A nanobody against protein GlcG

The nanobody covers a largely helical surface of protein GlcG from Pseudomonadales, where nonpolar side chains lie between charged and polar ones.

Target sequence: MHNRPVLDGNDIDQMLNAATREALANGWAVSVALVDEGGHLLAFRRLPGASPSSARIAIDKARSAALTRRPTRFFADMLAAGELGAGSLHGVIPMGGGLPVLHGEHALGGIAASGVKSEFDVLIAAAGLAALSLEQFP

Starting nanobody: QVQLQESGGGLVQPGGSLRLSCAASGDVSSIDIMGWYRQSPGKQRELVATINSDGSIKHVYSVKGRFTISRENAKNAWYLQMNSLKPEDTGVYYCHALTKGGVRSWGQGTQVTVSS

Predicted complex (target, then binder):
Amino acid sequence: MHNRPVLDGNDIDQMLNAATREALANGWAVSVALVDEGGHLLAFRRLPGASPSSARIAIDKARSAALTRRPTRFFADMLAAGELGAGSLHGVIPMGGGLPVLHGEHALGGIAASGVKSEFDVLIAAAGLAALSLEQFP
Amino acid sequence: QVQLQESGGGLVQPGGSLRLSCAASGDVSSIDIMGWYRQSPGKQRELVATINSDGSIKHVYSVKGRFTISRENAKNAWYLQMNSLKPEDTGVYYCHALTKGGVRSWGQGTQVTVSS
């Protein structure tokens, strides 16, 4: 057995708040989701005006990034290149906007946004990711 | 690491034009999305425009039709052509890169001032 870092409540709050600030500063009506390393929900916010479908999609993107340890864009690119099996991978969302939360060799979770173009969704997720403090490691 | 350096800011009259330049160095092959952000006085930093690796362009609504983002792959450089400038366009403009792994890099910022 090995010890591994996990996101704490302060990490979760700072990431969710930073992603929210990015979305609000740009007038983007999205849902933002943060999941743990197993793809289970840690935090969620649906901003005013975000479509109902954005809620589930944001959670699914965050889970896909956490479980695969890859940006969800990776699978969108596979699909665009004609690798149609990317659309059938269980638990995978082949749409940009989800990012893995990584520290060294450890996957800590995933963060995602949904509700605008995927290029803007991923900027929201990246703003949340950038707020993670890395100084508190075992 | 991706390192970014902006140039081309300055003082301009309303209705005028400026062209901002951003040069990227370091791990430039990792860049997925290039963008320009701005920070107006008393406001948070906001996106102005992006250009993706496939050349697709997205603009924030308020600048659509006045600003054009472009890139020059041979020089690892991106440009923001700003036309029909308005006083509300005044601010610090930052070159921004997002890697495929979700890591952000920022330039130092260049001041754009639009005043009569």

Residues are numbered sequentially along each chain, not by an antibody scheme. The structures are predictions, and every statement about binding is inferred from them without any measurement.

At the start, the binder's framework residue L47 rests against target W28, F120 and L123 and makes a backbone hydrogen bond to N26, while binder Y37 hydrogen-bonds to target E22. In CDR1, D32 forms a salt bridge with target R73, and I33 lies against target E119. In CDR3, L98 covers target V122 and A126, and R104 pairs with target E22 while lying along A126 and A127. Each step applies swaps to the working design, the best so far, and is judged against it. Swaps always refer to binder residues.

Step 1. S56F+G101L+G102R changes a CDR2 serine with no steady contact and two CDR3 glycines, G101 grazing target P71 and L99, and G102 grazing target L99, A126 and L129. By the model, the variant is much less likely to bind. It has no reliable pose to inspect. Replacing both glycines may crowd or stiffen the loop, but the swaps cannot be separated.

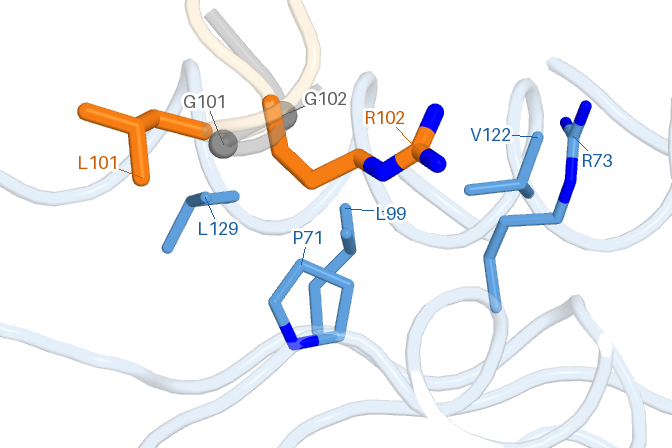
G101L and G102R overlaid on the earlier design's pose near target P71, L99 and L129, with old side chains gray, new ones orange and target residues blue. The close-ups each come from a single predicted structure, whose polar contacts are dashed; some don't hold up in repeat predictions, and the text doesn't count them.

Step 2. K58H+V103R replaces one residue in CDR2 and one in CDR3, neither in steady contact with the target. The model finds this pair more likely to bind, and it becomes the working design. H58 lies against target F120, and R103 just reaches target Q136. Binder Q44 gains target R21, and binder L98 takes over target L123 from L47. A histidine ring plausibly suits the exposed phenylalanine, though either swap could be responsible.

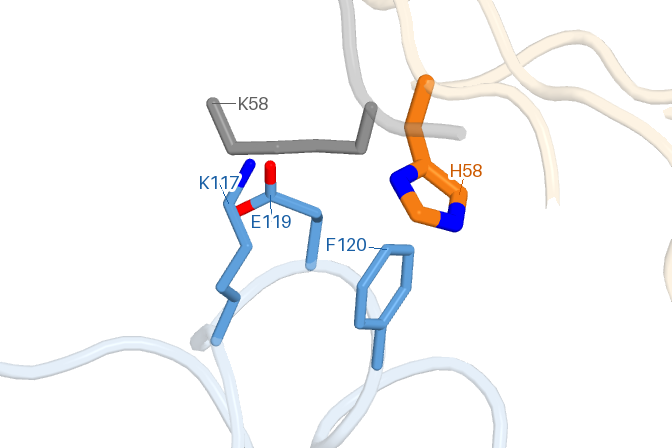
K58H beside target K117, E119 and F120.

Step 3. S56R+G101Y+R104Q alters the uncontacted S56, the glycine near target P71 and L99, and the arginine that pairs with target E22. Binding becomes far less likely in the model. R56 forms a salt bridge with target E119, Y101 only skims P71, and Q104 sits against A126 and hydrogen-bonds to its backbone. The E22 salt bridge is gone, and binder L47 loses target F120. The new charge pair evidently does not rescue the combination, and no single cause can be assigned.

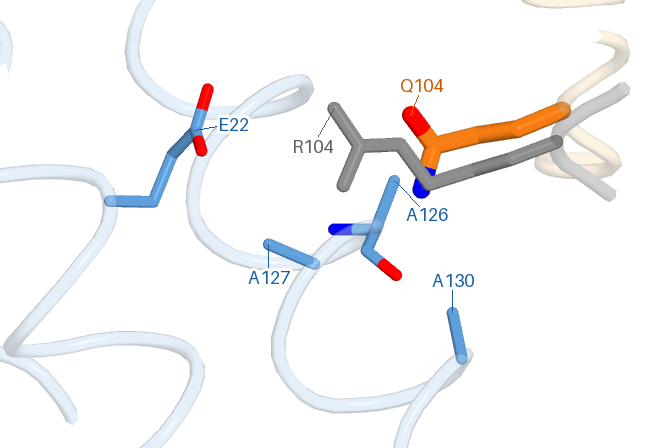
R104Q with target E22, A126, A127 and A130.

Step 4. G101Y alone changes the glycine that brushes target P71 and L99. The variant is more likely to bind, by the model, and the swap is carried forward. Y101 now lies against target R70, P71, P100, L102 and P138, although binder L98 loses target L123. Prolines and leucine offer good nonpolar surface for an aromatic ring, which probably explains the gain. The setback in step 3 therefore seems to involve the accompanying swaps.

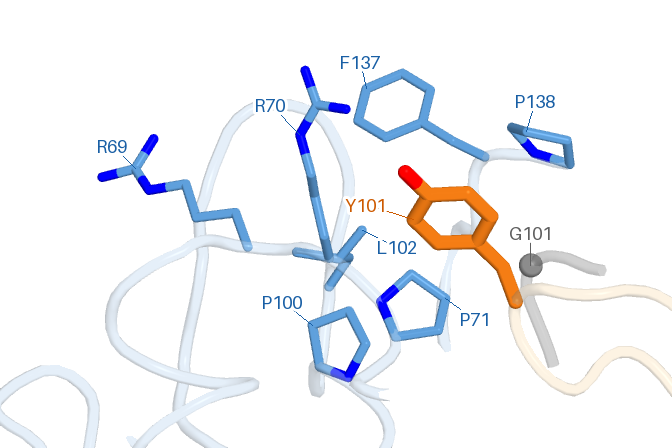
G101Y among target R70, P71, P100, L102 and P138.

Step 5. N52R replaces a CDR2 asparagine in light contact with target E119. The model rates the result much less likely to bind. R52 reaches E119 but brings its positive charge close to target R73. The pose shifts, and binder Y101 loses target P71, P100 and L102. Charge repulsion and added bulk are plausible causes, and their effect appears to reach CDR3.

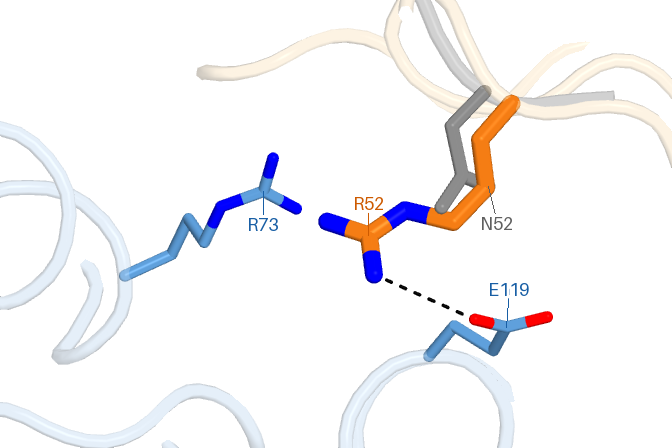
N52R with target R73 and E119.

Step 6. S53R+Y101F+R103Y changes a serine grazing target R73, the tyrosine on the proline-rich patch, and an arginine skimming target Q136 and P138. This variant is far less likely to bind, by the model. It takes a different pose, in which R53 has no steady partner, F101 meets target R70 and F74, and Y103 meets target L102. An arginine near R73 may be unwelcome, so the loss cannot be pinned on the missing tyrosine hydroxyl.

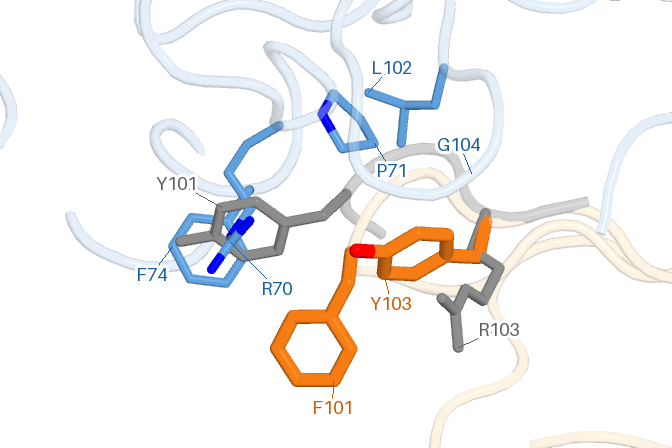
Y101F and R103Y near target R70, F74 and L102, with the old binder overlaid on the new pose.

Step 7. G102F+R104I replaces the glycine near target L99, A126 and L129 and the arginine paired with target E22. The predicted likelihood of binding falls sharply. F102 covers target P71, L99, P100 and L129, I104 touches A126 without a salt bridge, and binder Y37 settles against target E22. However, binder Y101 loses target P71, P100 and L102, suggesting that the new ring competes with its neighbor for the same surface.

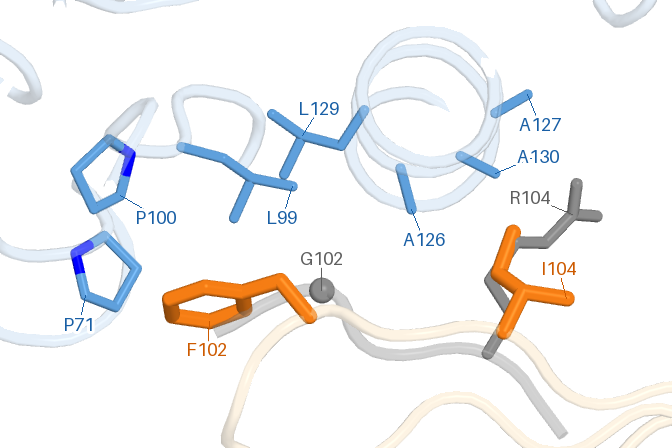
G102F and R104I with target P71, L99, P100, A126 and L129.

Step 8. I33V+N52D+Y101H alters both I33, which rests on target E119, and N52, which grazes it, along with the tyrosine on the proline-rich patch. By the model, binding is much less likely. V33 only brushes target V122, D52 target R73, and H101 target P71. Binder D54 gains a salt bridge with target R73, while binder R104 loses its own with E22. The smaller side chains at 33 and 101 probably give up too much nonpolar contact.

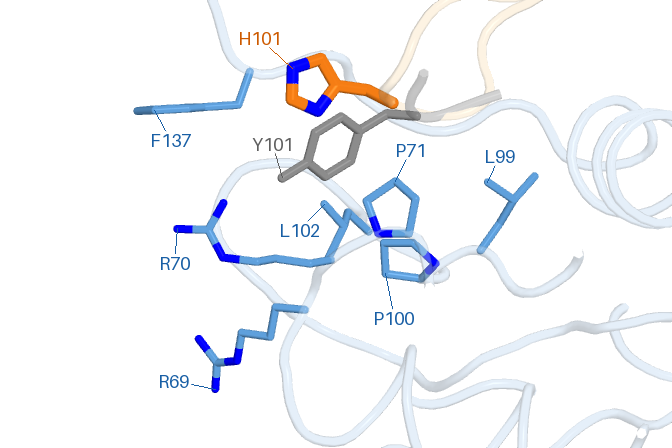
Y101H near target R70, P71, P100 and L102.

Step 9. L98Q+G102R changes the leucine against target V122 and the glycine beside target L99, A126 and L129. The model judges the pair far less likely to bind and settles on no dependable pose. Both swaps bring polar groups to a nonpolar surface, which may be the difficulty.

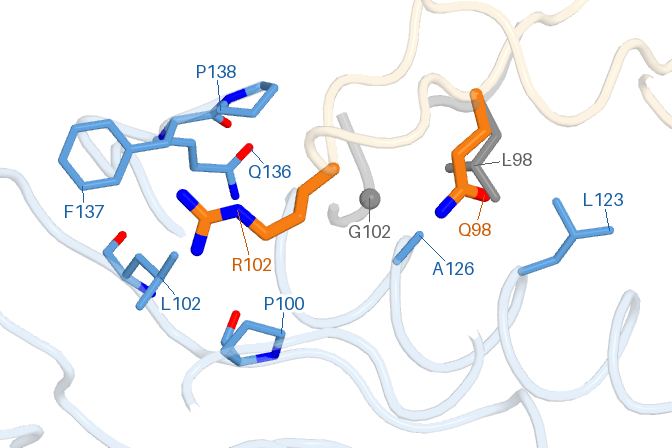
L98Q and G102R overlaid on the earlier design's pose near target P100, L102, L123 and A126.

Step 10. T50S removes a methyl group from a CDR2 residue that lightly touches target F120 and L123. The variant is much less likely to bind, by the model. The pose changes, and S50 retains only a faint contact with L123. Threonine may fill a small gap or steady its strand, but such light contacts do not fully explain so large an effect.

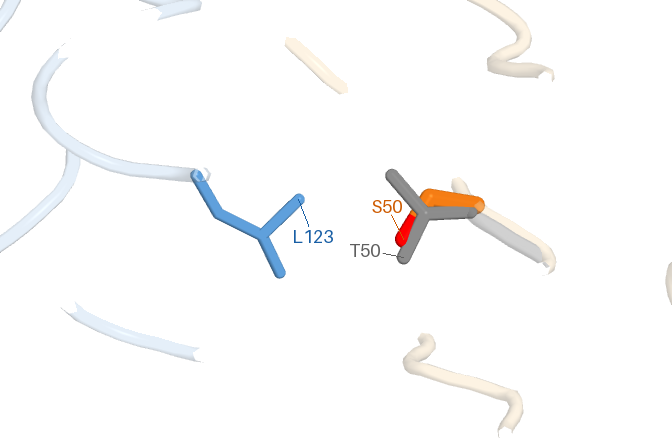
T50S near target L123, with the old binder overlaid on the new pose.

Step 11. D32N+K100L+R104E alters the residues that form salt bridges with target R73 and E22, plus a lysine grazing target P71 and L99. Modelled binding becomes far less likely, and no reliable pose emerges. N32 lacks the charge to pair with R73, and E104 would face a like charge at E22. Either could contribute, as could the leucine.

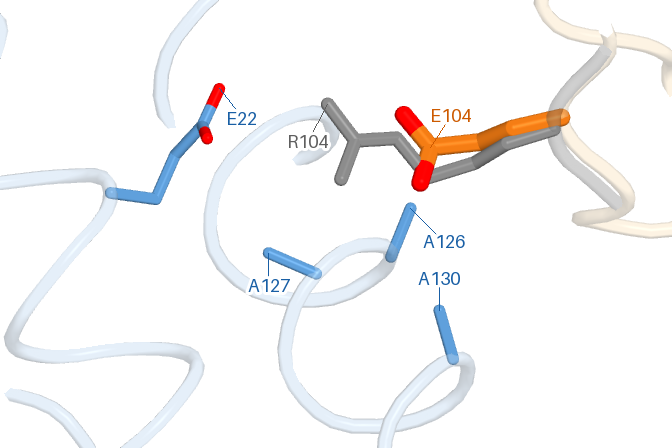
R104E overlaid on the earlier design's pose near target E22, A126 and A127.

Step 12. D32E+L98S lengthens the acid paired with target R73 and shortens the residue against target V122. The model makes this variant much less likely to bind and cannot place it with confidence. Since the charge at 32 is preserved, the cause may be the altered reach of that acid or, as in step 9, a polar residue at 98.

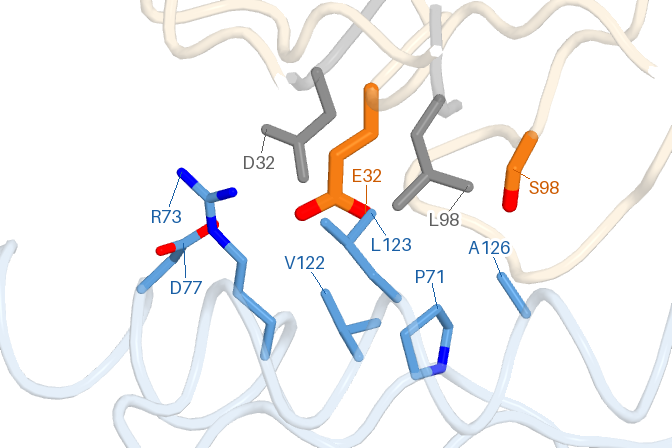
D32E and L98S with target R73, D77, V122 and L123.

Step 13. N52R+G102N+R104Y replaces the asparagine near target E119, the glycine near target L99, and the arginine paired with target E22. Binding is far less likely, by the model, and the pose is uncertain. N52R was damaging alone in step 5, so little can be inferred about the other swaps.

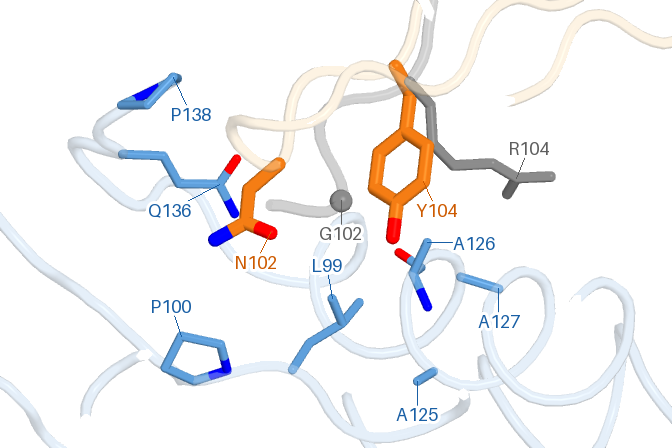
G102N and R104Y overlaid on the earlier design's pose near target L99, P100, A126 and A127.

Step 14. H58R+Y101L changes the histidine on target F120 and the tyrosine on the proline-rich patch. The model finds the variant about as likely to bind, and the working design stays as it is. R58 keeps F120 and pairs with target E119, but also lies against the like-charged target K117. L101 retains target P71 and L102, and binder R103 gains a hydrogen bond to the backbone of target L102. Gains and losses may cancel, or both replacements may simply be tolerated.

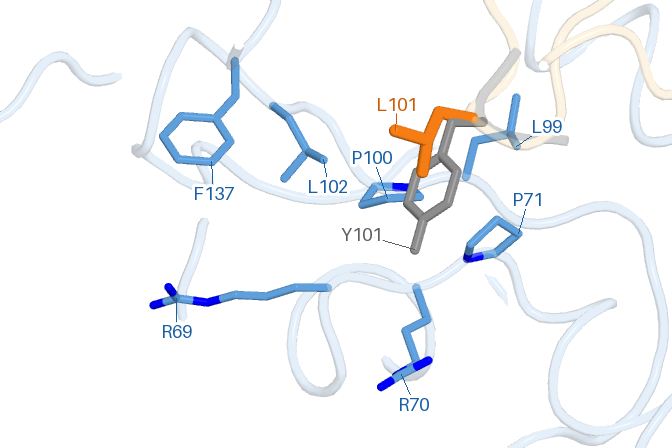
Y101L near target R70, P71, P100 and L102.

Step 15. I33T+S53D+G102L alters the isoleucine on target E119, the serine near target R73, and the glycine near target L99, A126 and L129. The result is much less likely to bind in the model. T33 only skims R73, and D53 finds no steady partner. L102 of the binder covers target L99, P100 and L129, while binder Y101 loses target P71, P100 and L102. This echoes the apparent competition in step 7, though I33T may also cost.

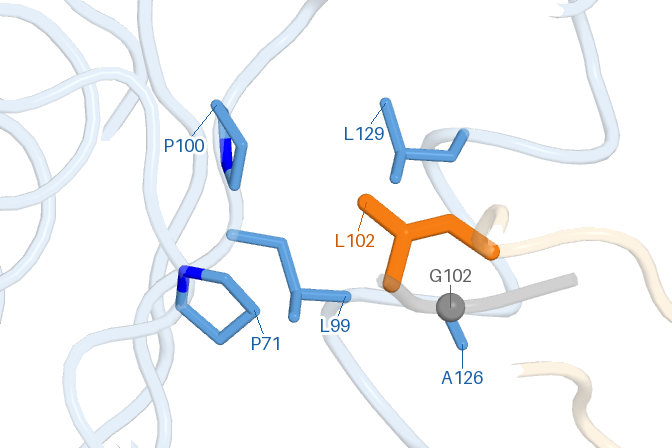
G102L with target P71, L99, P100 and L129.

Step 16. N52S+L98V+R104Q shortens the residues near target E119 and V122 and neutralizes the arginine paired with target E22. By the model, this combination is more likely to bind, and it becomes the working design. S52 still grazes E119, V98 lightly touches V122, L123 and A126, and Q104 rests on A130. Binder I33 gains target V122 and L123, and binder Y37 settles against target E22. Smaller side chains may let the binder sit closer to the helix. No swap can be credited alone, but the E22 salt bridge is dispensable in this setting.

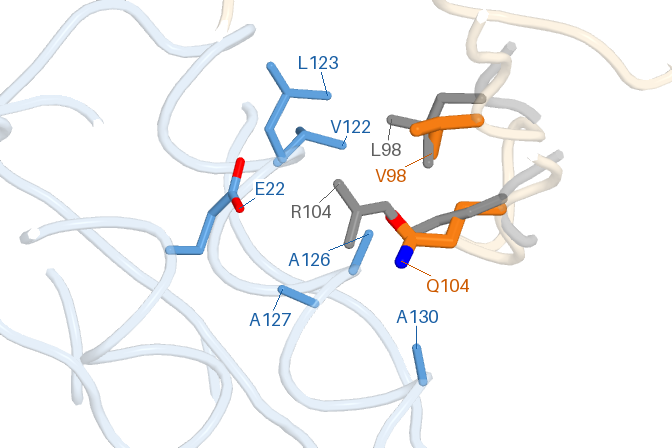
L98V and R104Q with target E22, V122, L123, A126 and A130.

Step 17. S52P+R103N replaces the serine grazing target E119 and the arginine that now lies against target Q136. The model rates the pair far less likely to bind. P52 touches E119, but N103 has no steady contact, and binder Q104 moves from target A130 to A126, hydrogen-bonding to its backbone. Proline may distort CDR2, and asparagine may be too short to reach Q136.

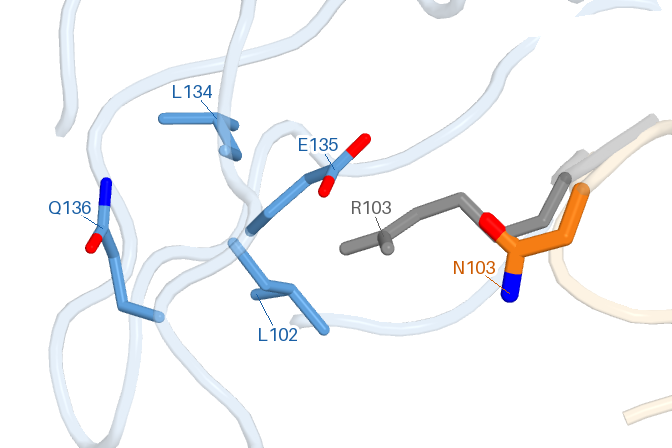
R103N near target L134, E135 and Q136.

Step 18. D54N+G102A changes an aspartate that pairs with target R73 while lying near the like-charged E119, and the glycine beside target L99, A126 and L129. Binding is much less likely, by the model. N54 only brushes R73 and E119, and A102 meets target L99 and P100. Binder D32 presses against R73 but nears the acidic target D77, and binder Q104 hydrogen-bonds to the backbone of target A126. Binder Y101, I33 and Y37 lose their packing against target P71, L123 and E22, respectively. The lost salt bridge, the added methyl group or both may unsettle the fit.

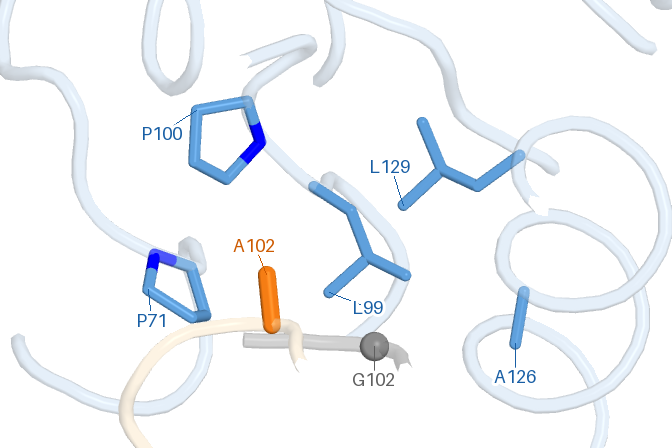
G102A with target P71, L99, P100 and L129.

The best design overall comes from step 16 and carries N52S+K58H+L98V+G101Y+V103R+R104Q. By the model, it is far more likely to bind than the starting nanobody, and its interface is predicted with confidence.

Final nanobody: QVQLQESGGGLVQPGGSLRLSCAASGDVSSIDIMGWYRQSPGKQRELVATISSDGSIHHVYSVKGRFTISRENAKNAWYLQMNSLKPEDTGVYYCHAVTKYGRQSWGQGTQVTVSS

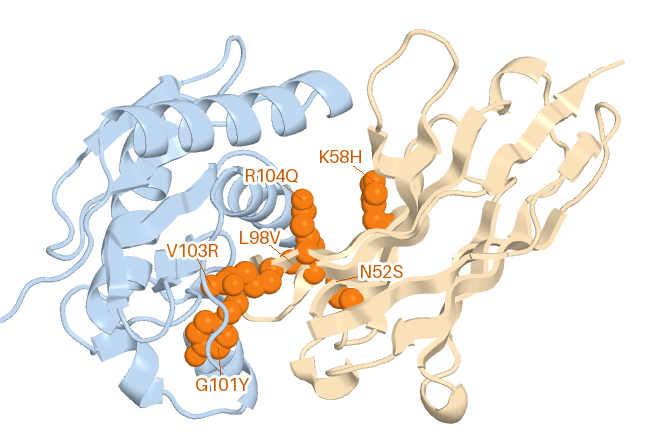
The final complex, with the target pale blue, the binder pale orange and side chains that differ from the start shown as orange spheres.

On this target, the predictions favor nonpolar cover of two patches. Binder L47 and I33 cover the first, formed by target W28, F120, V122 and L123, with H58 against F120 and a nonpolar residue at 98 alongside. Binder Y101 covers the second, formed by target P71, P100 and L102. This tyrosine is the only gain shown by a single swap, although leucine is tolerated together with R58. Around these patches, the favored design has aspartates at 32 and 54 facing target R73, and hydrogen bonds from Y37 to target E22 and from the L47 backbone to target N26. It also has a long side chain at 103 reaching target Q136, and glutamine at 104 against target A130.

The predictions favor keeping T50 and a small residue at 52, and avoiding positive charge close to target R73. They also favor glycine at binder position 102 and disfavor polar residues at 98, though neither position was changed alone. Above all, they argue against adding a contact at the expense of Y101's hold on the proline-rich patch.